The target is a DUF3558 domain-containing protein from Actinomycetota.

Target sequence: MKSLKITALLATLTLLAGCSSSSSESAQSIVMTSPTACEIQSLVDAFDAAVPGSQYVPTAWQPSEGTDLYDAINSGGIACSYGIQVAEVGGTVLFGNLDLAQWEKKKAQWLQAGQIAVDLPGIDESDAVMLKEGSTGADEMHIWGVNLFIHGVWIQVNASFLQNLDEALPIIEAAISALAQ

Starting binder sequence: DEIEIIYEDERLLIIKDGDKIRVFSRKGDEWVEIMYYEEPTEDFTAEYKDGVLTVTDADGNEEVIPIFPPRQ

Computed backbone of the complex, before any changes:
Amino acid sequence: MKSLKITALLATLTLLAGCSSSSSESAQSIVMTSPTACEIQSLVDAFDAAVPGSQYVPTAWQPSEGTDLYDAINSGGIACSYGIQVAEVGGTVLFGNLDLAQWEKKKAQWLQAGQIAVDLPGIDESDAVMLKEGSTGADEMHIWGVNLFIHGVWIQVNASFLQNLDEALPIIEAAISALAQ
Amino acid sequence: DEIEIIYEDERLLIIKDGDKIRVFSRKGDEWVEIMYYEEPTEDFTAEYKDGVLTVTDADGNEEVIPIFPPRQ
Repeated sequence: MKSLKITALLATLTLLAGCSSSSSESAQSIVMTSPTACEIQSLVDAFDAAVPGSQYVPTAWQPSEGTDLYDAINSGGIACSYGIQVAEVGGTVLFGNLDLAQWEKKKAQWLQAGQIAVDLPGIDESDAVMLKEGSTGADEMHIWGVNLFIHGVWIQVNASFLQNLDEALPIIEAAISALAQ
Repeated sequence: DEIEIIYEDERLLIIKDGDKIRVFSRKGDEWVEIMYYEEPTEDFTAEYKDGVLTVTDADGNEEVIPIFPPRQ
């Protein structure tokens, strides 16, 4: 009888499944930039949480050539200080707008200088190195600085009160939240 | 030109170099310049205390400049 309808339609089904049709979805890399001013409420709050009474500390210094501060400013970034000035307690957060090649060059220099690669818990899209300094004879290592690269932005955190990476994370997160698109 | 030491300890060196105040941090066995401040003229004095640099010009006007955090 008329059994021959449409046996040929079976072949077309398998073709579509094999194409892995996700090719039209494009996950664009997010590129961000340094903030343009240091009155950053997230950073003020993060420093105040770590060292009660911390404030933004305005500075008028010019960066000396060959320093990270110079590179940050020259890239269109800024350097921000927070803390209790008379107690000499606080830190500095540098922002720099780098491309990947510029970041990799700085990272290589830091690694050669003895900084170590580190993973930042909860910040998976970052690339980071940190300086472990200030062995106190305690079991915990002091951390004096972290450099990270995220969304085309270099962030450097240096703070005198940090004892470990967990104490640095709130400040790093506050700095990341200040980035502009 | 005359170089004057404004402040020195194990980790921080601040000098007057003409019309500039130059700030050095200790790294291993070396002093590495990190920052500077430039005055209109070399006719000034400077004093460092408690993380603050006080610069006094020839007219007696004072400028207070935080060097924070300089170390630690």

Every structure here, and every gain, loss or tie in binding, is a computational estimate rather than a measurement.

Design 1. The baseline is the best binder so far, for now the starting one. True or false: the mutation F68Q is predicted to weaken its binding.

Result: True, predicted binding weakens. The binder's Phe68 rests against target Val57, Ser81, Tyr82, Gly83, Gln85, Val89 and Gly90. With glutamine, no reliable pose emerges, probably because a flexible, polar side chain cannot replace that broad, nonpolar ring. Phe68 stays.

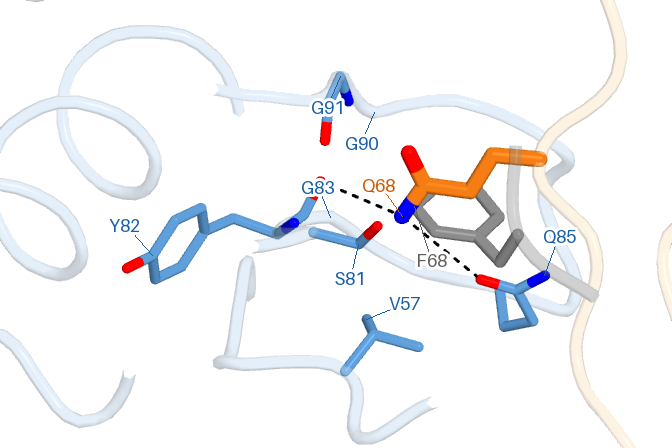
F68Q near target Val57, Ser81 and Gln85, with the old side chain gray, the new one orange and target residues blue. Throughout, dashed lines are the polar contacts of just the one model drawn; the discussion ignores those that don't recur across predictions.

Design 2. If you try E33Y+I34E+D50S, what do you expect for binding?

Result: A predicted decline. In the baseline, binder Glu33 hydrogen-bonds to target Ser64, and binder Ile34 pairs with that serine backbone to backbone. Removing the binder's Asp50 should ease repulsion from target Glu88, yet the complex cannot be placed with confidence. No single mutation can be blamed, and none is kept.

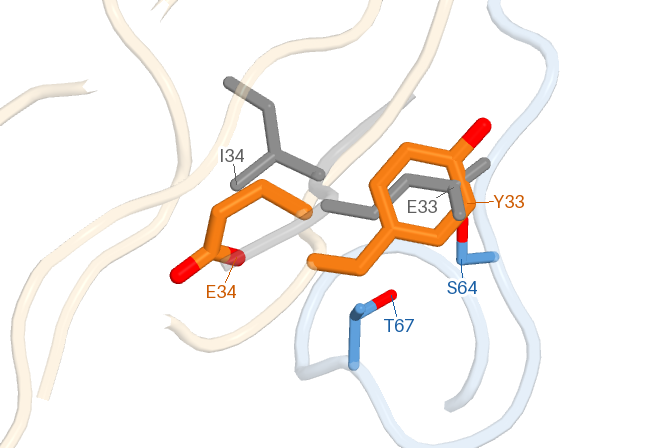
E33Y and I34E beside target Ser64 and Thr67.

Design 3. Would E33L+Y36V+Q72S tighten or loosen the modelled grip on the target?

Result: Loosen it, as modelled, leaving the pose uncertain. Leucine cannot make the side-chain hydrogen bond of binder Glu33, and valine offers target Gln62 less surface than binder Tyr36 does. Either loss could matter, whereas the binder's Gln72 has no steady contact to lose. The baseline stands.

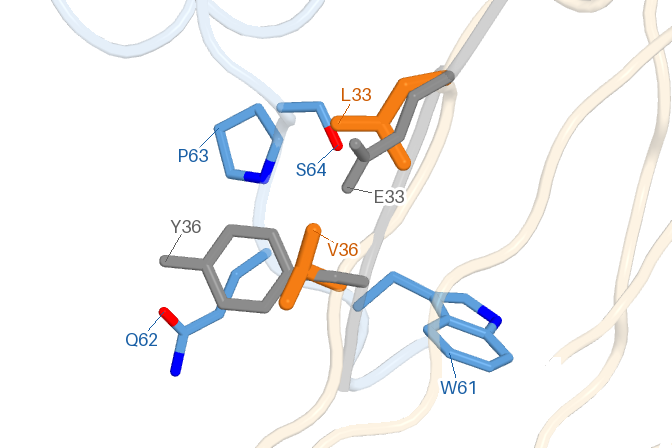
E33L and Y36V, laid onto the baseline pose, near target Trp61, Gln62 and Ser64.

Design 4. True or false: D9S+P70N+R71Y is predicted to make a weaker binder.

Result: False, predicted binding strengthens. None of the replaced residues has a steady target contact. Now the pose shifts: binder Tyr71 lies against target Asn158, binder Asn70 grazes target Trp61 and Thr92, and binder Asp50 escapes the like charge of target Glu88. The binder's Ser9 stays off the interface. Engaging the tail plausibly helps, though the credit cannot be divided. This becomes the baseline.

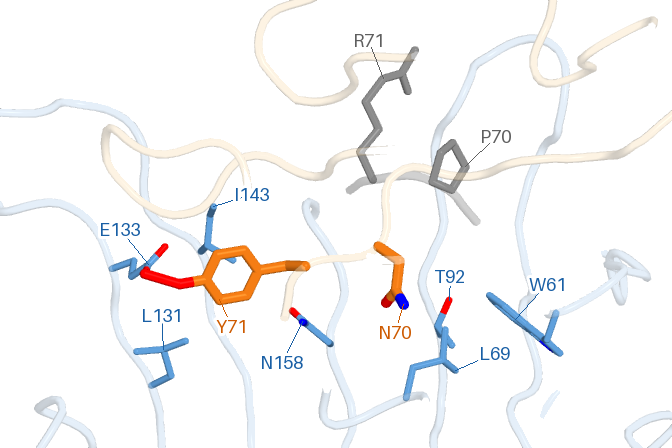
P70N and R71Y near target Trp61, Thr92 and Asn158, with the old binder laid onto the new pose.

Design 5. What effect on binding would you anticipate from P69I?

Result: A large predicted improvement. Binder Pro69 only brushes target Glu88, while isoleucine settles against target Trp61 and Thr92. Binder Phe68 gains a backbone hydrogen bond to target Thr59, and binder Met35 and Arg11 reach target Thr59 and Ile143, respectively. The branched, nonpolar side chain probably suits the tryptophan's face, and removing proline may free the backbone to fit. P69I joins the baseline.

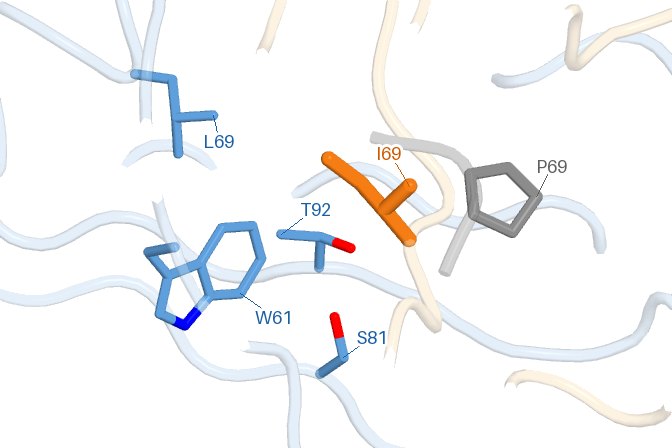
P69I beside target Trp61 and Thr92, with the old binder laid onto the new pose.

Design 6. Is V52I expected to tighten or loosen the grip?

Result: Loosen it sharply, by prediction. Either residue makes only slight contact with target Gln85, but the pose moves. Binder Phe68 gains target Val89, Gly90 and Gly91, while binder Glu33 loses its hydrogen bond and the recent Met35 and Arg11 contacts vanish. The local contacts do not explain why one extra carbon does so much. Val52 stays.

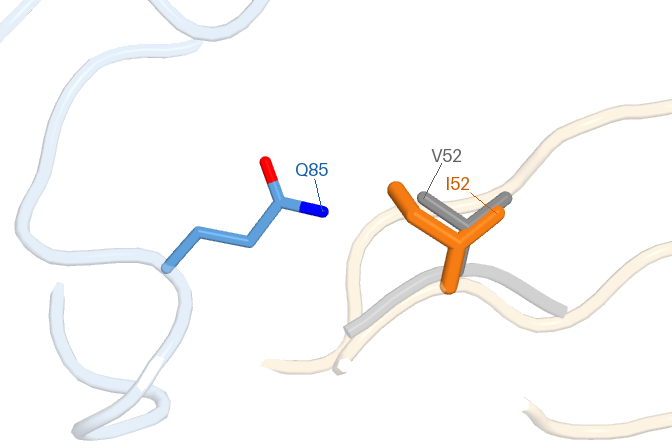
V52I beside target Gln85, with the old binder laid onto the new pose.

Design 7. True or false: E33Q+N70H lowers predicted affinity.

Result: False, predicted affinity rises. Binder Gln33 preserves the hydrogen bond to target Ser64. In the baseline, binder Asn70 lies on target Gly90 and Gly91 and bonds through its backbone to Thr92. Histidine keeps such contacts, adds target Val89 and Ile143, and hydrogen-bonds to the backbone of Glu88, although binder Arg11 loses its packing on Ile143. A flat ring likely suits the exposed glycine backbone, but neither mutation is tested alone. Both enter the baseline.

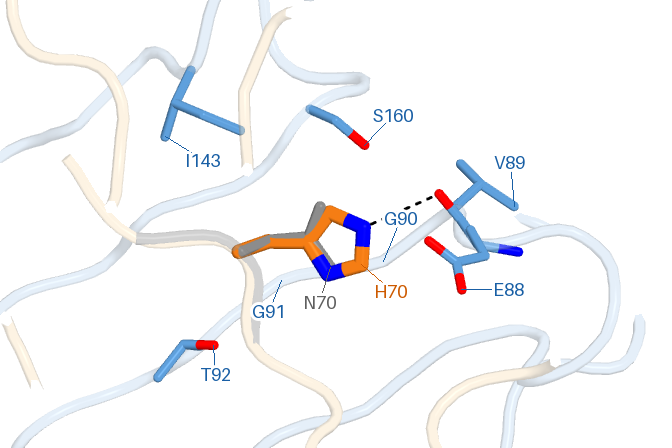
N70H among target Glu88, Val89, Gly90, Gly91, Thr92 and Ile143.

Design 8. If you try I34T+M35R+D50H, what outcome for binding do you anticipate?

Result: A steep predicted decline, with no dependable pose. The binder's Met35 nestles among target Thr59, Trp61, Gln62 and Leu69, where arginine's charge may be hard to bury. Binder Ile34 pairs with target Ser64, and binder Asp50 now touches target Val86 and makes a backbone hydrogen bond to Gln85. Any of the three could be responsible, and all are dropped.

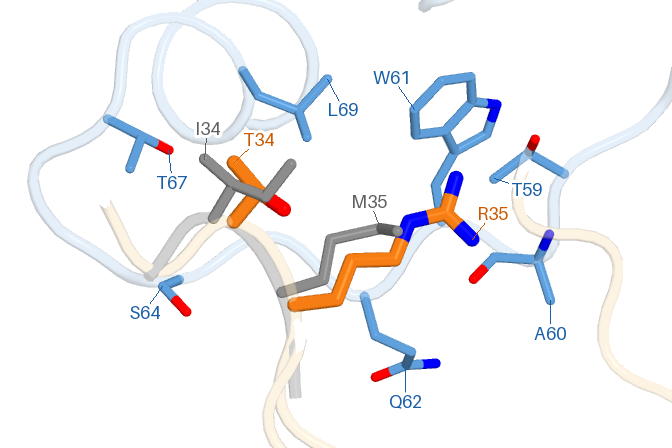
I34T and M35R, laid onto the baseline pose, near target Thr59, Trp61, Ser64 and Leu69.

Design 9. Would H70P tighten or loosen the computed grip?

Result: Loosen it greatly, as computed. Proline still covers target Val89, Gly90 and Gly91, but gives up Ile143 and the hydrogen bonds to Glu88 and Thr92. Binder Tyr71 also loses its bond to the backbone of target Asp68. Proline has no backbone NH and restricts the chain, which probably spoils the tail's fit. His70 stays.

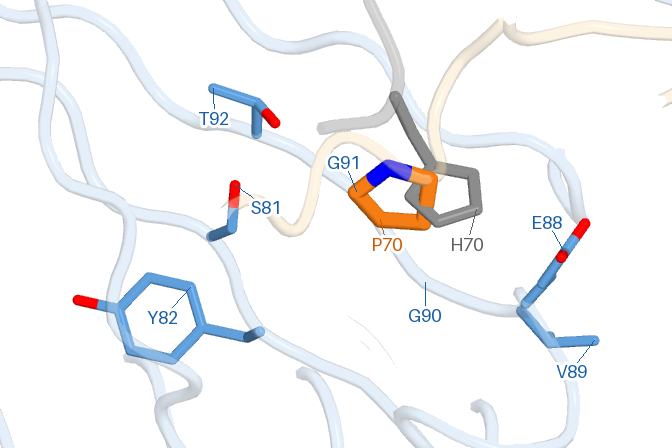
H70P beside target Glu88, Val89, Gly90, Gly91 and Thr92.

Design 10. True or false: E10R+Y71R+Q72K is expected to weaken binding.

Result: True, predicted binding is far weaker. Binder Tyr71 lies against target Asp68, Leu69 and Leu94, hydrogen-bonding to the backbone of the first two. Arginine instead forms a salt bridge with target Glu88 in a shifted pose. Binder position 72 moves from target Ile143 to Val89 and Ser160, and position 10 leaves target Met141. The salt bridge apparently cannot repay the lost packing, so the baseline holds.

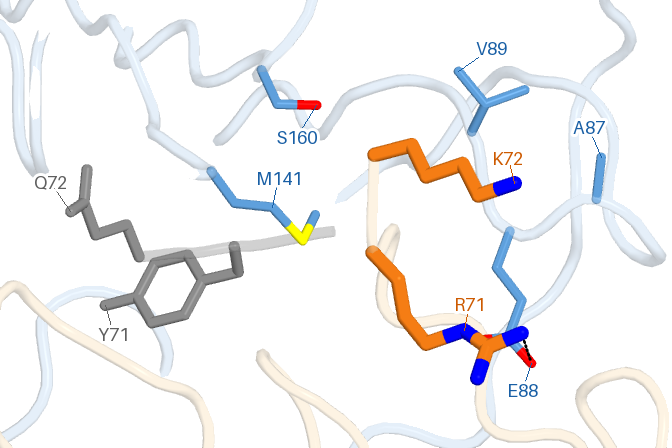
Y71R and Q72K near target Glu88, Val89 and Ser160, with the old binder laid onto the new pose.

Design 11. What would you expect H70L+Y71L to do to binding?

Result: Essentially no predicted change. Binder Leu70 retains target Gly90, Gly91, Ile143 and the backbone bond to Thr92, while binder Leu71 sits against target Leu69, Thr92 and Leu94. The rings' hydrogen bonds disappear, but binder Gln72 gains target Leu131 and a backbone bond to Asn158. Nonpolar packing and these additions seem to compensate. The baseline is retained.

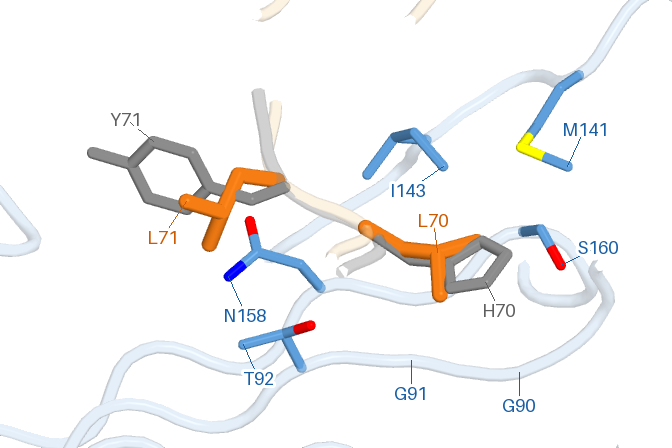
H70L and Y71L near target Gly90, Gly91, Thr92 and Ile143.

Design 12. Does R11F+D50T+G51V tighten or loosen the predicted grip?

Result: Loosen it severely, in prediction, and the binder finds no convincing placement. Binder Arg11 and Gly51 only skim the target, while Asp50 contacts target Gln85 and Val86. Two branched residues may strain the binder's loop at 50 and 51, though R11F could also contribute. None carries forward.

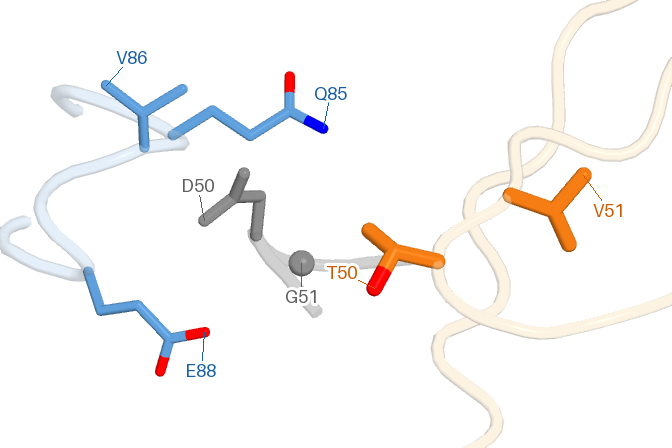
D50T and G51V, laid onto the baseline pose, beside target Gln85, Val86 and Glu88.

Design 13. True or false: Y48E+F68L makes the modelled binding weaker.

Result: True, much weaker in the model. Binder Phe68 now spans target Val57, Ser81, Gly83, Ile84 and Gln85, with backbone hydrogen bonds to Thr59 and Ser81. Leucine rests only on target Thr59 and Trp61, suggesting that being nonpolar is not enough here. Y48E removes a faint contact with target Glu88, and its share is unknown. The baseline remains.

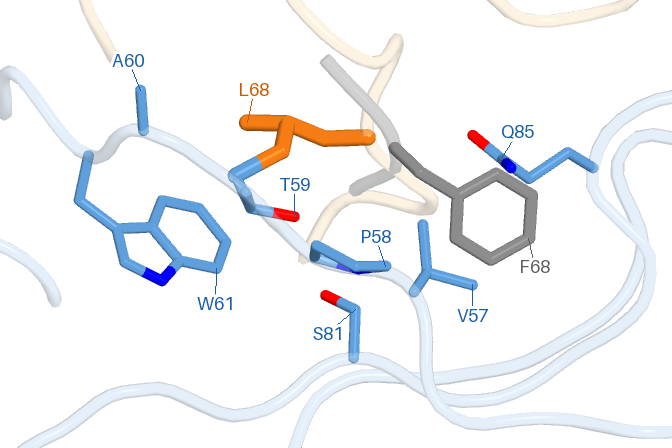
F68L near target Val57, Thr59, Trp61, Ser81 and Gln85.

Design 14. If you try F68W+Y71R, how do you expect binding to respond?

Result: With a large predicted decline. The pose shifts, and binder Trp68 keeps target Val57 and Gln85 but trades Ser81, Gly83 and Ile84 for Tyr82 and the stretch from Glu88 to Gly91. Binder Arg71 hardly engages the target, and the contacts of binder Met35 and Tyr37 with target Thr59 and Ala60 are lost. The larger ring may not fit, but Y71R confounds that reading. Both are discarded.

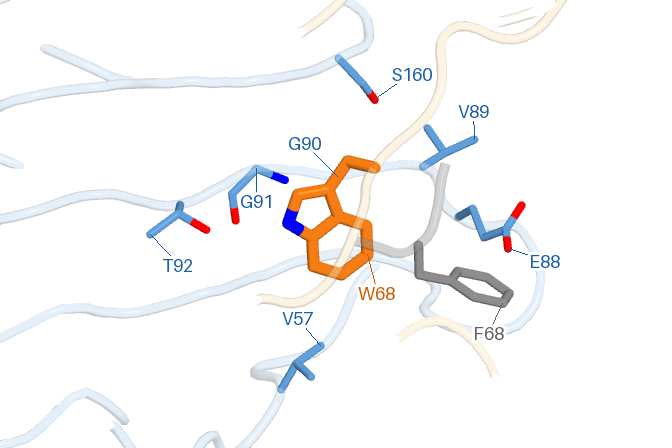
F68W near target Val57, Glu88 and Gly91, with the old binder laid onto the new pose.

Design 15. Would I34L+Y48K+H70Y be expected to tighten or loosen the grip?

Result: Loosen it, by prediction. Binder Leu34 adds packing on target Thr67 and Leu69, binder Lys48 forms a salt bridge with target Glu88, and binder Tyr70 extends histidine's contacts to target Ser160. Meanwhile, binder Met35, Pro66 and Tyr71 lose target Thr59, Ala60 and Leu94, respectively. Those losses may outweigh the gains, but the contacts leave this unsettled. The baseline is unchanged.

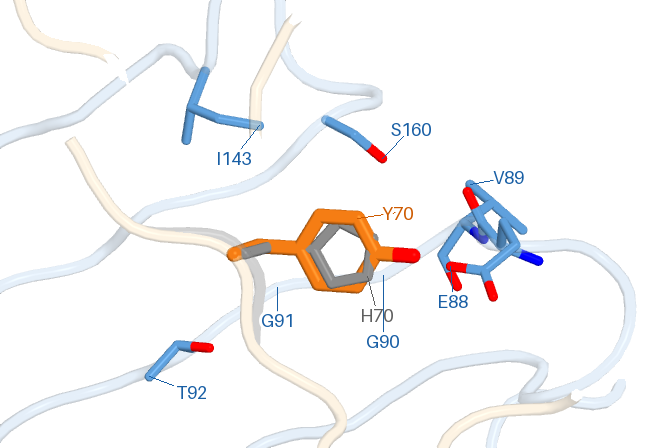
H70Y beside target Glu88, Val89, Ile143 and Ser160.

Design 16. True or false: E10W+G51Y+Y71H weakens predicted binding.

Result: True, predicted binding falls a long way. In an altered pose, binder His71 lacks tyrosine's hydrogen bonds and its packing on target Leu69 and Leu94. Binder Trp10 merely grazes target Met141, Tyr51 finds no steady partner, and neighboring Asp50 loses target Gln85 and Val86. Either the polar ring at 71 or the bulk replacing glycine could contribute. None is adopted.

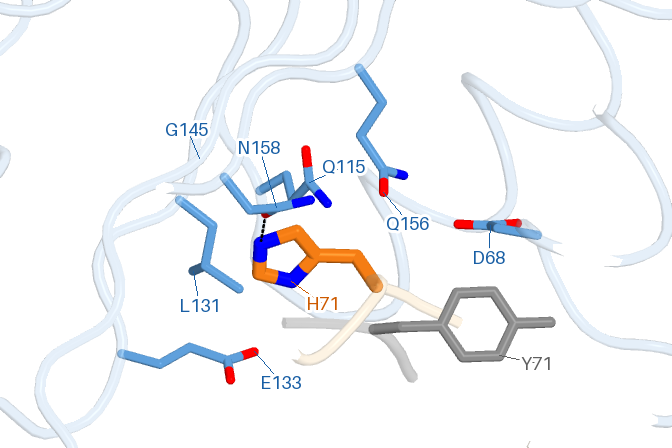
Y71H near target Asp68, Gln156 and Asn158, with the old binder laid onto the new pose.

The best overall is design 7, carrying D9S+E33Q+P69I+P70H+R71Y relative to the start. Its predicted binding is far stronger, and its interface is modelled with confidence.

Final binder sequence: DEIEIIYESERLLIIKDGDKIRVFSRKGDEWVQIMYYEEPTEDFTAEYKDGVLTVTDADGNEEVIPIFIHYQ

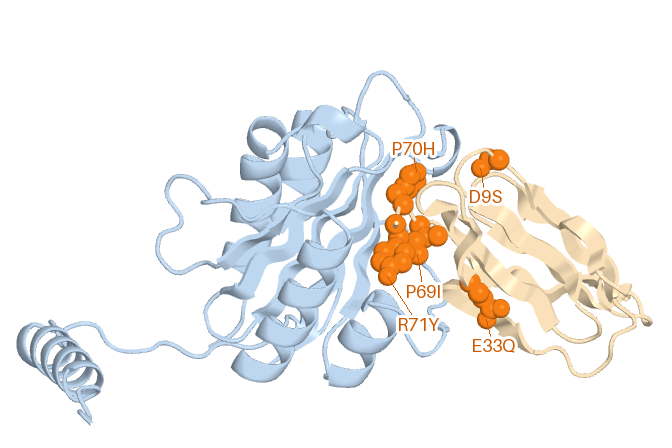
The final complex, with the target pale blue, the binder pale orange and side chains that differ from the start as orange spheres.

Against this target, the predictions favor a binder that combines a paired strand with a closely packed tail. Binder positions 33 to 37 run along target residues 59 to 64, with backbone pairing at 34 and 36, a hydrogen-bonding glutamine or glutamate at 33, and nonpolar methionine at 35. Binder Pro66 adds packing on target Pro58, Thr59 and Ala60.

In the tail, they favor phenylalanine at 68, against target Val57 and Ser81, and isoleucine at 69, against target Trp61 and Thr92, the clearest single gain. Position 70 suits a residue that covers target Gly90 and Gly91 while its backbone bonds to Thr92, and position 71 needs nonpolar bulk against target Leu69 and Leu94. Histidine and tyrosine serve there, and a leucine pair does about as well.

The predictions argue most directly against glutamine at binder position 68, proline at 69 or 70, and isoleucine at 52. From combined mutations, they more tentatively discourage other replacements for Phe68, arginine at 35, arginine or histidine at 71, and changes to the loop at 50 and 51. Neither design that forms a salt bridge with target Glu88 comes out ahead, so preserving the existing packing looks the better choice.